# Side-chain requirements of a minibinder for a Rhodoferax hemerythrin-like protein

The binder covers a helical surface of a hemerythrin-like domain-containing protein from Rhodoferax. Phenylalanine, methionine and proline side chains form a nonpolar patch there, bordered by glutamates and several basic residues. The 65-residue minibinder meets it with its second and third helices and with loop residues. All structures and binding effects below are calculated estimates that await experimental testing.

Target sequence: MPTPPDSSSAALIEHILNTFHEGHRRDLPALINLARQLPTTGAAPSFADELQALMLDLEAHMFKEEMRLFPMMEQGGNTLIGLLINDMEQEHARHSQHTPQMTARLAALQVPPDHQTTLNALRTGWQAFLDELAQHVAAEDNGLFLMFKTPDTDV

Starting binder: MSEEFEPLTPAESAKVLAFLEKHARKNPVAARYLAYFLKHPDDPEFFNPLGVRWMRRRIRRYNAQ

Modelled complex:
């Protein structure tokens, strides 16, 4: 098996779980709650609906990592790990494709004055979530996943 | 290989459910997995023998903190 360093991949997996997976699970419901407080424009889906869909998609994504990929990595990988990594990278790309559109929608959103504080909190929290998501994806795509895709670069 | 990613057998599913229900009251990781298990008990993308063993160890380590 290529020589993933046991302690460095295990440490990175723990970092991803405790920082990014747990953070998204804490923070997305809070953003959904803020978004649900805003008046709707009448058009479906609402921004809150889009956040809910993103949360469900990201949860399914993270559970696949936790129940399939990370356990496989703990065993040192196998001949199929590249396919699973490719699937996860494609899901990361899909998230990156959709989040700019959500950002633009949120930036254009107008609310009555008594909702402006909630909208400002939602905008701030959304940007913080995007920053964390980018760090999460980078830690996986540019760190953890490379440990299992390139067997002869570092021994 | 196929065994590691097969759906759980009925006996395995019952043990997973009992384990998750036992731990979910005090363990937020277990509570989250229980919610997902109730939605996806036979889907190997979410629950399979390898992942269950890893999940059990992770939940027990959380309890030991």

Each round makes substitutions in the binder and is compared with the parent sequence, the best design up to that point. The parent stays unchanged unless a replacement is stated.

## The binder's helices

Round 1 changes asparagine 48 to serine and tryptophan 54 to phenylalanine. Asn48 grazes target Met67 and Arg68, while Trp54 lies against target Glu66, Phe70 and Pro71 and hydrogen-bonds to Glu74. The pair is predicted to weaken binding. Phe54 keeps the packing and reaches target Leu17 but loses the hydrogen bond, and some contacts elsewhere lapse. Either substitution could be responsible.

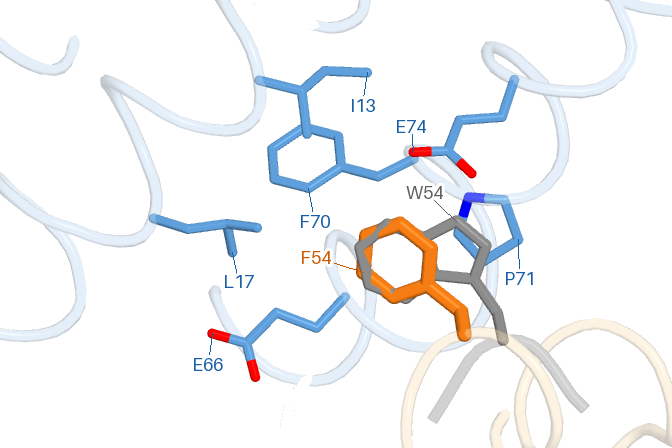
Tryptophan 54 to phenylalanine near target Phe70, Pro71 and Glu74, with the old side chain gray, the new one orange and target residues blue. Each close-up shows one of several predicted models, with close polar atoms joined by dashes; the discussion ignores those that don't recur across predictions.

In round 2, tyrosine 33 to valine accompanies arginine 61 to lysine. Tyr33 contacts target Phe63 and Met67 and hydrogen-bonds to Glu66; Arg61 pairs with target Glu14. The effect is predicted to be neutral. Lys61 preserves the salt bridge, whereas Val33 retains only Phe63, suggesting that the tyrosine's hydrogen bond is dispensable here.

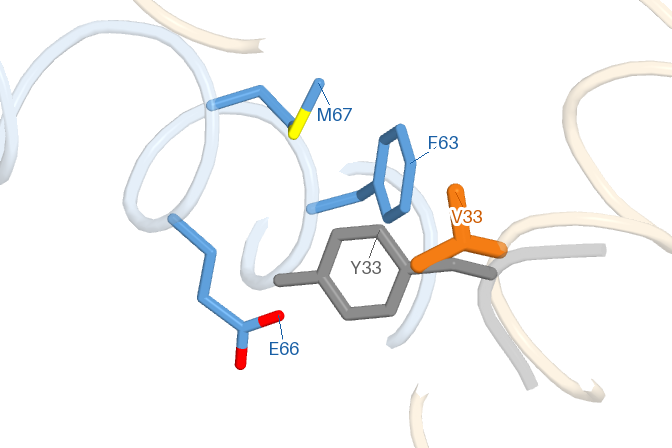
Tyrosine 33 to valine beside target Phe63, Glu66 and Met67.

Round 3 introduces glycine 51 to isoleucine and arginine 58 to isoleucine. Gly51 sits just off target Met67 and Pro71, and Arg58 rests on target Leu17 while forming salt bridges with Glu22 and Glu66. The calculation strongly disfavors the variant and cannot place it reliably. Crowding at position 51 and lost charge pairing at 58 are both plausible causes.

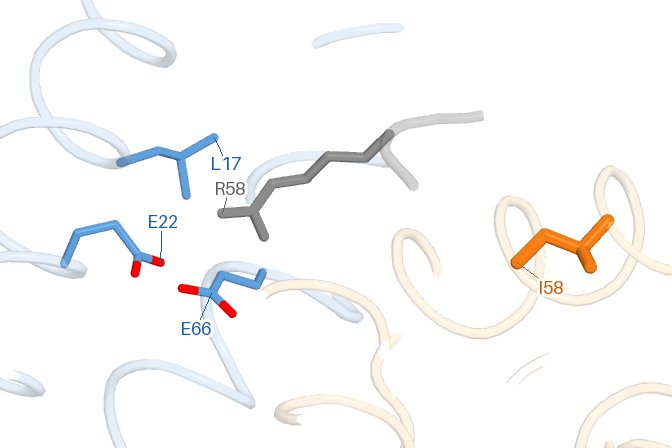
Arginine 58 to isoleucine, overlaid on the parent's pose, with target Leu17, Glu22 and Glu66.

Round 4 tests tyrosine 36 to tryptophan and tyrosine 62 to arginine. Tyr36 meets target Glu59 and Phe63 and hydrogen-bonds to the Ala60 backbone; Tyr62 has no persistent partner. This variant is expected to be a stronger binder and becomes the parent sequence. Trp36 spreads over target Glu59, Ala60 and Phe63, and Arg62 approaches Glu22. The broader ring may more than repay the lost hydrogen bond, although the added charge could also contribute.

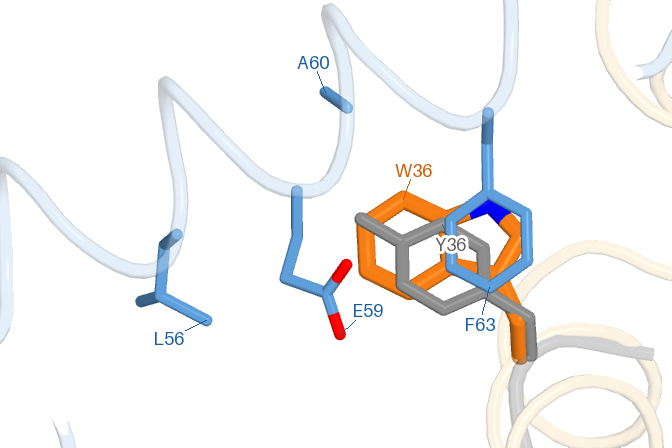
Tyrosine 36 to tryptophan among target Leu56, Glu59, Ala60 and Phe63.

## The loops and the charged border

Round 5 combines serine 2 to valine, phenylalanine 5 to threonine, arginine 32 to lysine and phenylalanine 47 to leucine. On the target, Ser2 skims Leu80, Phe5 covers Arg68 and Met72, and Phe47 meets Met67. Arg32 pairs with target Glu22 and lies against Phe63 and the like-charged Arg25. The set is predicted to weaken binding greatly. Thr5 and Leu47 disengage and Lys32 keeps only Arg25, so the cost may be shared.

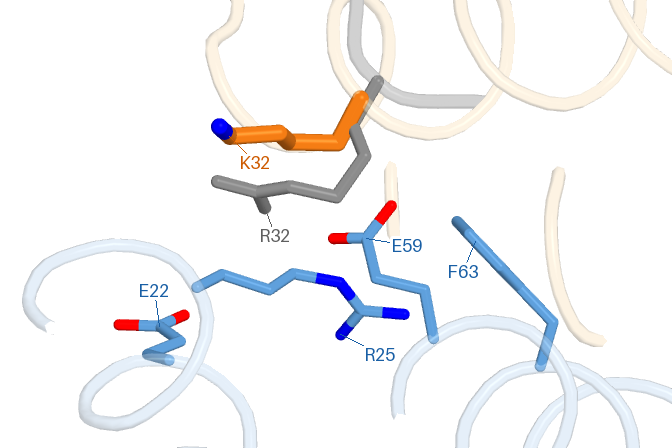
Arginine 32 to lysine near target Glu22, Arg25, Glu59 and Phe63.

Round 6 revisits that arginine, changing arginine 32 to asparagine along with valine 52 to glutamine, at a site in marginal contact with target Met67. The pair is predicted to be highly deleterious. No dependable binding geometry emerges, so contacts cannot explain the result.

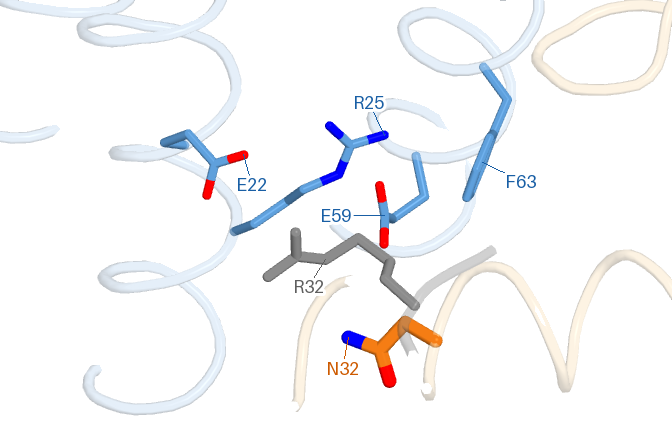
Arginine 32 to asparagine, overlaid on the parent's pose, with target Glu22, Arg25 and Phe63.

Round 7 makes the substitutions glutamate 4 to asparagine, phenylalanine 5 to tyrosine, leucine 50 to methionine and arginine 62 to histidine. Glu4 brushes target Gln75 and Asn78, and Leu50 covers target Pro71, Met72 and Gln75; Phe5 and Arg62 sit as described above. The calculation disfavors the combination. Tyr5 keeps its partners, Asn4 and His62 have none, and Met50 holds only Gln75, perhaps because it fits the patch less snugly than leucine.

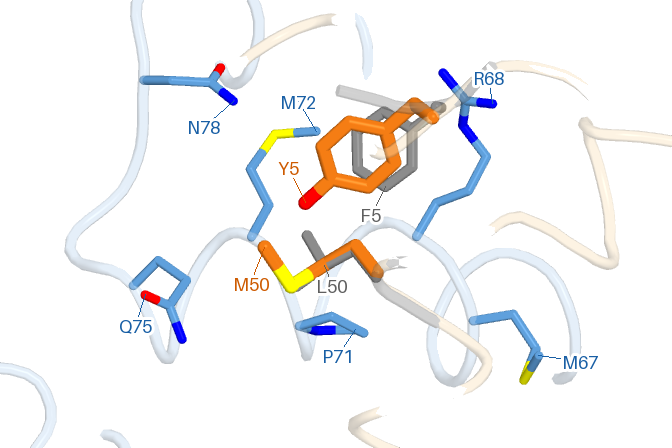
Phenylalanine 5 to tyrosine and leucine 50 to methionine near target Arg68, Pro71, Met72 and Gln75.

In round 8, tyrosine 33 to arginine alters the contact with target Phe63, Glu66 and Met67, and glutamate 45 to tyrosine alters one with target Lys64. A much weaker binder is expected. Tyr45 adds contacts with target Arg68 and Asp87. Arg33 pairs with target Glu66 but approaches the positive Arg25, and binder Arg58 loses its own bridge to Glu66. The new charge may therefore displace an existing interaction.

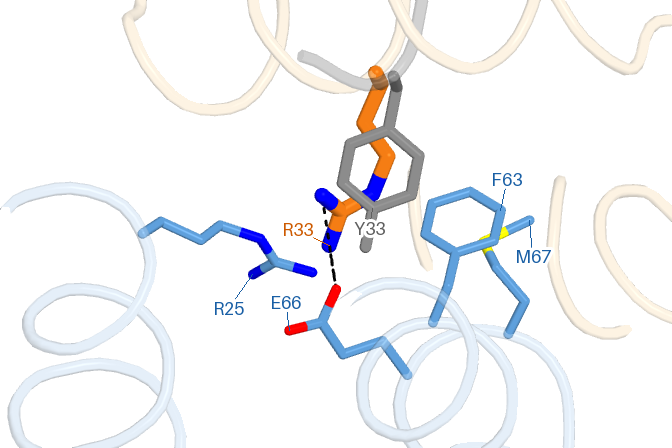
Tyrosine 33 to arginine among target Arg25, Phe63, Glu66 and Met67.

Round 9 brings together glutamate 3 to arginine, arginine 32 to methionine, phenylalanine 46 to proline and arginine 58 to tyrosine. Glu3 has no regular contact, Phe46 covers target Ala60, Phe63 and Lys64, and both arginines pair with target Glu22. The variant is heavily disfavored by the calculation, and its placement is uncertain. Losing an aromatic contact and the salt bridges together could account for this.

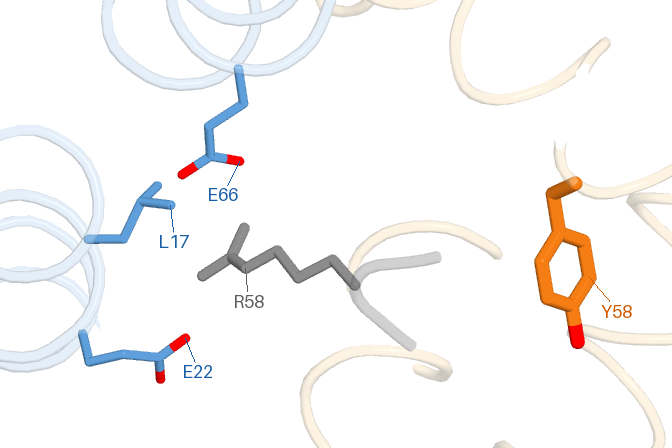
Arginine 58 to tyrosine, overlaid on the parent's pose, with target Leu17, Glu22 and Glu66.

## Around target Met67

Round 10 changes glycine 51 to valine and valine 52 to alanine, both in slight contact with target Met67. Binding is predicted to weaken sharply, and the model settles on no trustworthy arrangement. Glycine may permit a close approach that a branched side chain obstructs.

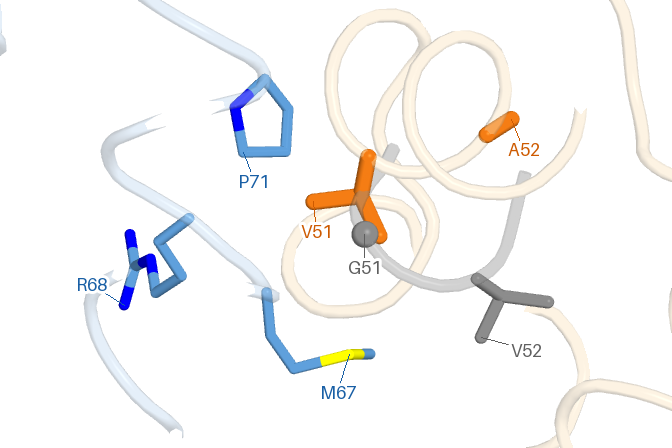
Glycine 51 to valine and valine 52 to alanine near target Met67, Arg68 and Pro71.

Round 11 comprises glutamate 4 to leucine, phenylalanine 5 to methionine, arginine 53 to glutamate and arginine 57 to threonine. Glu4 and Arg53 graze target Gln75, Phe5 covers target Arg68 and Met72, and Arg57 pairs with target Glu74. The predicted effect is neutral. Leu4 takes over Met72 while Met5 keeps Arg68, apparently dividing the ring's role. Positions 53 and 57 lose contact, suggesting that the Glu74 bridge matters little.

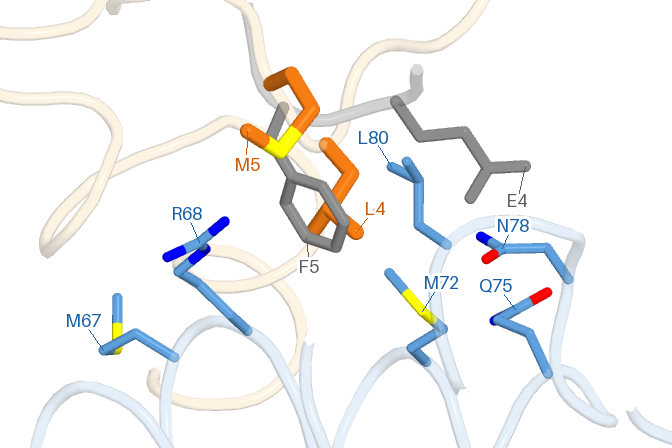
Phenylalanine 5 to methionine and glutamate 4 to leucine near target Arg68, Met72 and Gln75.

Round 12 pairs phenylalanine 46 to leucine, over target Ala60, Phe63 and Lys64, with valine 52 to methionine, at the edge of target Met67. The result is expected to be a far weaker binder. Both new residues contact Met67, but Leu46 leaves Ala60 and binder Glu45 leaves Lys64. A flat ring may seat this loop better, though Met52 could also disturb it.

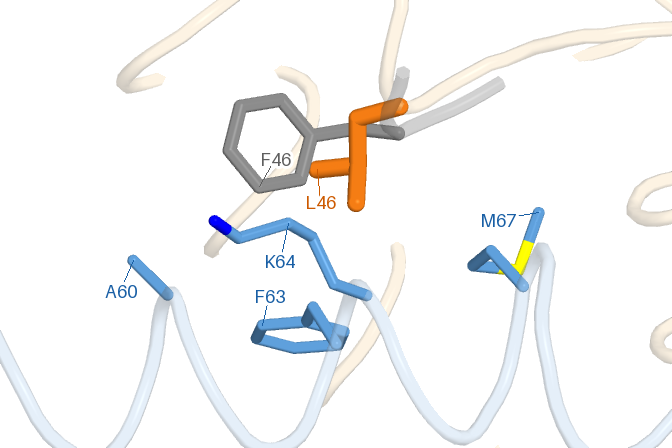
Phenylalanine 46 to leucine beside target Ala60, Phe63, Lys64 and Met67.

In round 13, glycine 51 to valine recurs with arginine 53 to threonine; the old residues lightly touch target Met67 and Gln75, respectively. The calculation strongly disfavors the pair. Thr53 makes no contact, and Val51 presses on Met67, while binder Tyr33, Trp36 and Glu45 each lose an interaction. Since round 11 tolerates replacing Arg53, bulk at position 51 is the likelier cause.

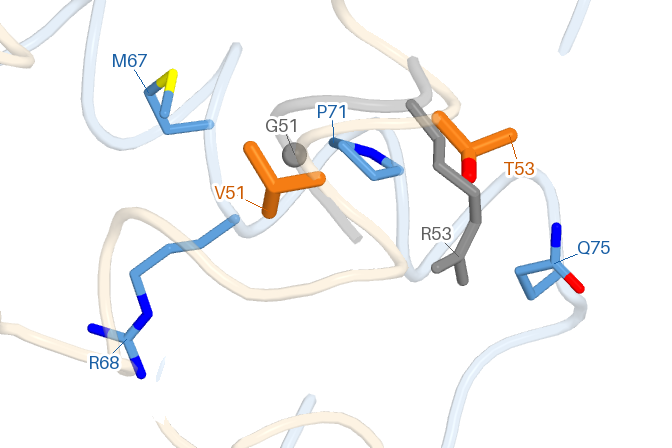
Glycine 51 to valine and arginine 53 to threonine near target Met67, Pro71 and Gln75.

## The Phe63 and Pro71 patches

Round 14 tests arginine 32 to tyrosine and tyrosine 33 to isoleucine, neighbors that share target Phe63 and engage Glu22 and Glu66, respectively. The change is predicted to be deleterious. Both keep Phe63 and Tyr32 hydrogen-bonds to target Arg25, but the glutamate contacts disappear. Because valine is tolerated at 33, Tyr32 or the combination is the more probable cause.

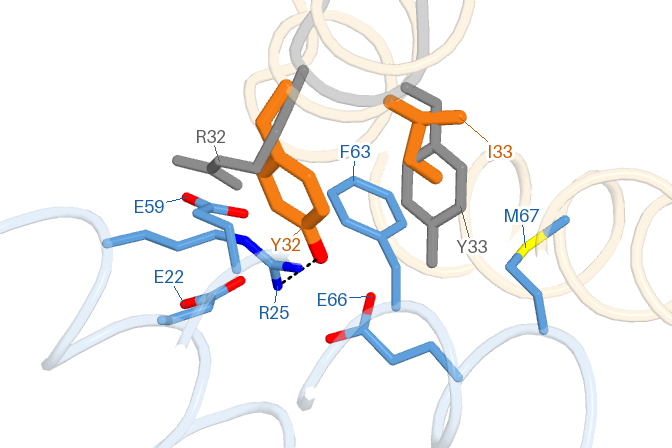
Arginine 32 to tyrosine and tyrosine 33 to isoleucine near target Glu22, Arg25, Phe63 and Glu66.

Round 15 introduces glutamate 3 to phenylalanine, tyrosine 33 to aspartate, leucine 50 to tyrosine and glycine 51 to tyrosine. Glu3 is unengaged, while the others line the target surface from Phe63 to Gln75. Much weaker binding is predicted. Phe3 reaches target Leu80 and Leu84, and Tyr50 adds a backbone hydrogen bond with Gln75. However, Asp33 faces the like-charged target Glu66, and Tyr51 meets Met67 as binder Met55 loses it. Repulsion and crowding probably outweigh the gains.

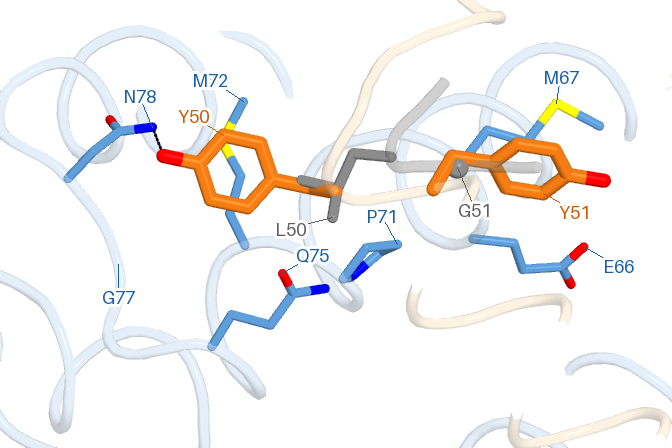
Leucine 50 to tyrosine and glycine 51 to tyrosine near target Met67, Pro71, Met72 and Gln75.

Round 16 changes tryptophan 36 to leucine, over target Glu59, Ala60 and Phe63, and leucine 50 to glutamine, over target Pro71, Met72 and Gln75. The pair is predicted to be severely deleterious. Leu36 retains only Phe63, and Gln50 only a hydrogen bond to Gln75, which seems poor compensation for the lost nonpolar coverage.

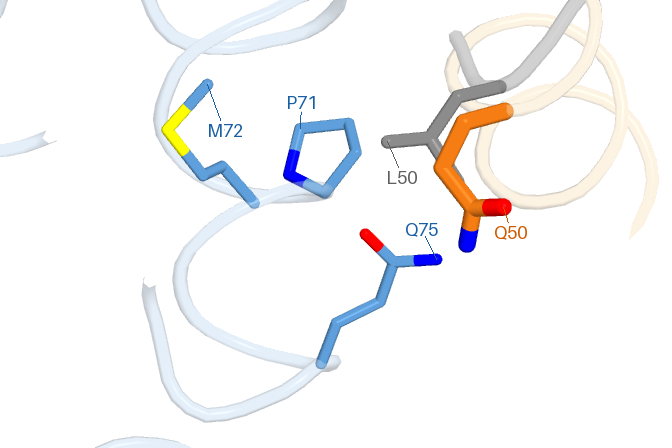
Leucine 50 to glutamine beside target Pro71, Met72 and Gln75.

Round 17 combines tyrosine 33 to phenylalanine, arginine 57 to phenylalanine, arginine 58 to glutamine and arginine 62 to histidine. The original residues all lie by target glutamates, among them Glu22, Glu66 and Glu74. The calculation disfavors the variant by a wide margin and leaves its docking unresolved. As other rounds tolerate losing the polar contacts at 33 and 57, the loss of Arg58 is the leading suspect.

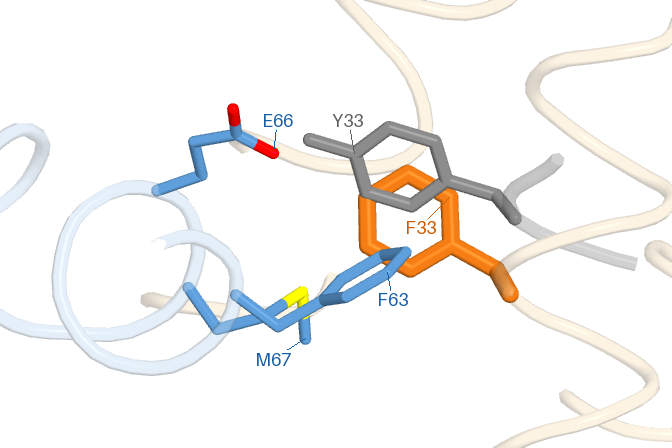
Tyrosine 33 to phenylalanine beside target Phe63, Glu66 and Met67.

Round 18 makes the substitutions glutamate 4 to threonine, tryptophan 54 to arginine, arginine 57 to tyrosine and arginine 58 to asparagine. Glu4 is peripheral, Trp54 reaches target Ile13, Leu17, Phe70 and Pro71, and the arginines form their glutamate bridges. A far weaker binder is expected. Arg54 pairs with target Glu14 and Glu74 but abandons Ile13, Leu17 and Phe70, while Tyr57 and Asn58 disengage. The new salt bridges apparently cannot replace the ring and Arg58.

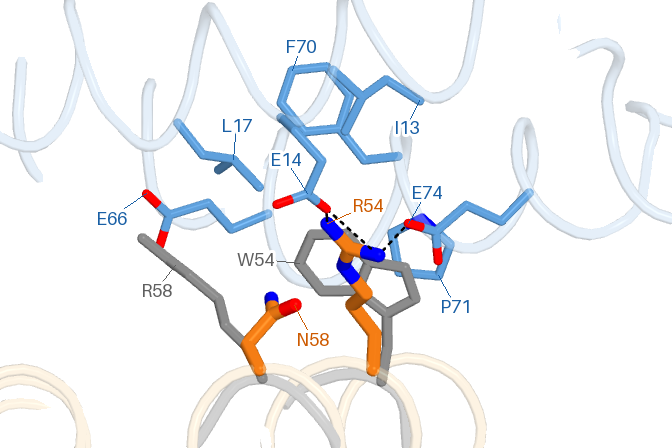
Tryptophan 54 to arginine and arginine 58 to asparagine near target Glu14, Leu17, Phe70 and Glu74.

Round 19 tests glutamate 4 to serine, arginine 32 to aspartate, phenylalanine 46 to tyrosine and tryptophan 54 to phenylalanine. Glu4 skims target Gln75, Arg32 pairs with target Glu22 beside Arg25, and the rings cover the Phe63 and Pro71 patches. The set is predicted to strengthen binding and becomes the parent sequence. Ser4 is unengaged, Tyr46 keeps its partners, and Phe54 contacts target Leu17, Phe70, Pro71 and Glu74. Asp32 lies against target Arg25, plausibly relieving repulsion, while binder Arg62 now pairs with Glu22. No substitution can be credited alone, and Phe54 also appears in the disfavored variant of round 1.

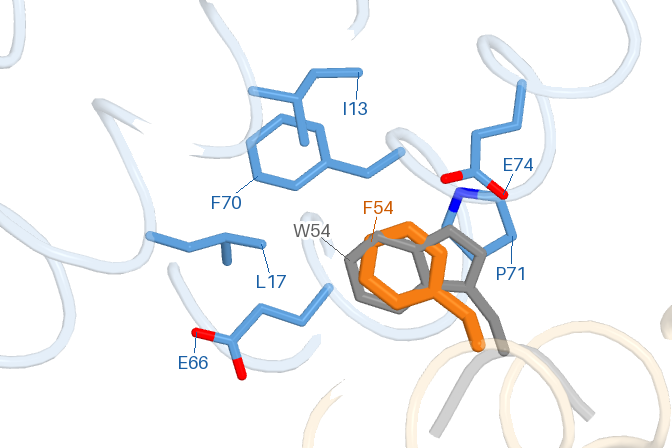
Tryptophan 54 to phenylalanine among target Ile13, Leu17, Phe70, Pro71 and Glu74.

## The complete interface

The best design carries the substitutions of rounds 4 and 19. Its interface is modelled with confidence, and it is predicted to bind much more strongly than the starting design.

Final binder: MSESFEPLTPAESAKVLAFLEKHARKNPVAADYLAWFLKHPDDPEYFNPLGVRFMRRRIRRRNAQ

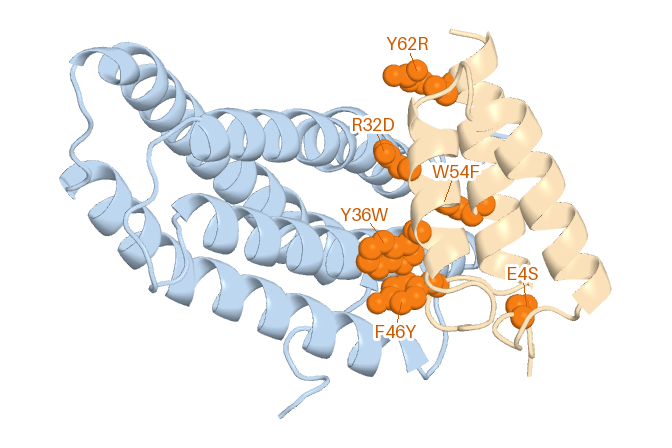
The final complex, with the target pale blue, the binder pale orange and side chains that differ from the start as orange spheres.

Although no substitution is tested alone, the predictions favor broad nonpolar coverage of this target. On the binder, that means tryptophan at 36 and an aromatic ring at 46 around target Ala60 and Phe63, with leucine at 50 and a ring at 54 over target Pro71. Binder Phe47 and Met55 cover target Met67. Every variant that replaces binder Gly51 or Val52 is strongly disfavored, so both are best retained.

At the charged border, the predictions favor keeping binder Arg58 between target Glu22 and Glu66. The best design also places Asp32 beside target Arg25 and Arg62 against Glu22. Binder positions 4, 53 and 57 appear more permissive, and lysine can serve at 61. The changes to avoid are bulk at 51, a charge at 33, loss of Arg58, and trading nonpolar packing at 50 or 54 for polar contacts.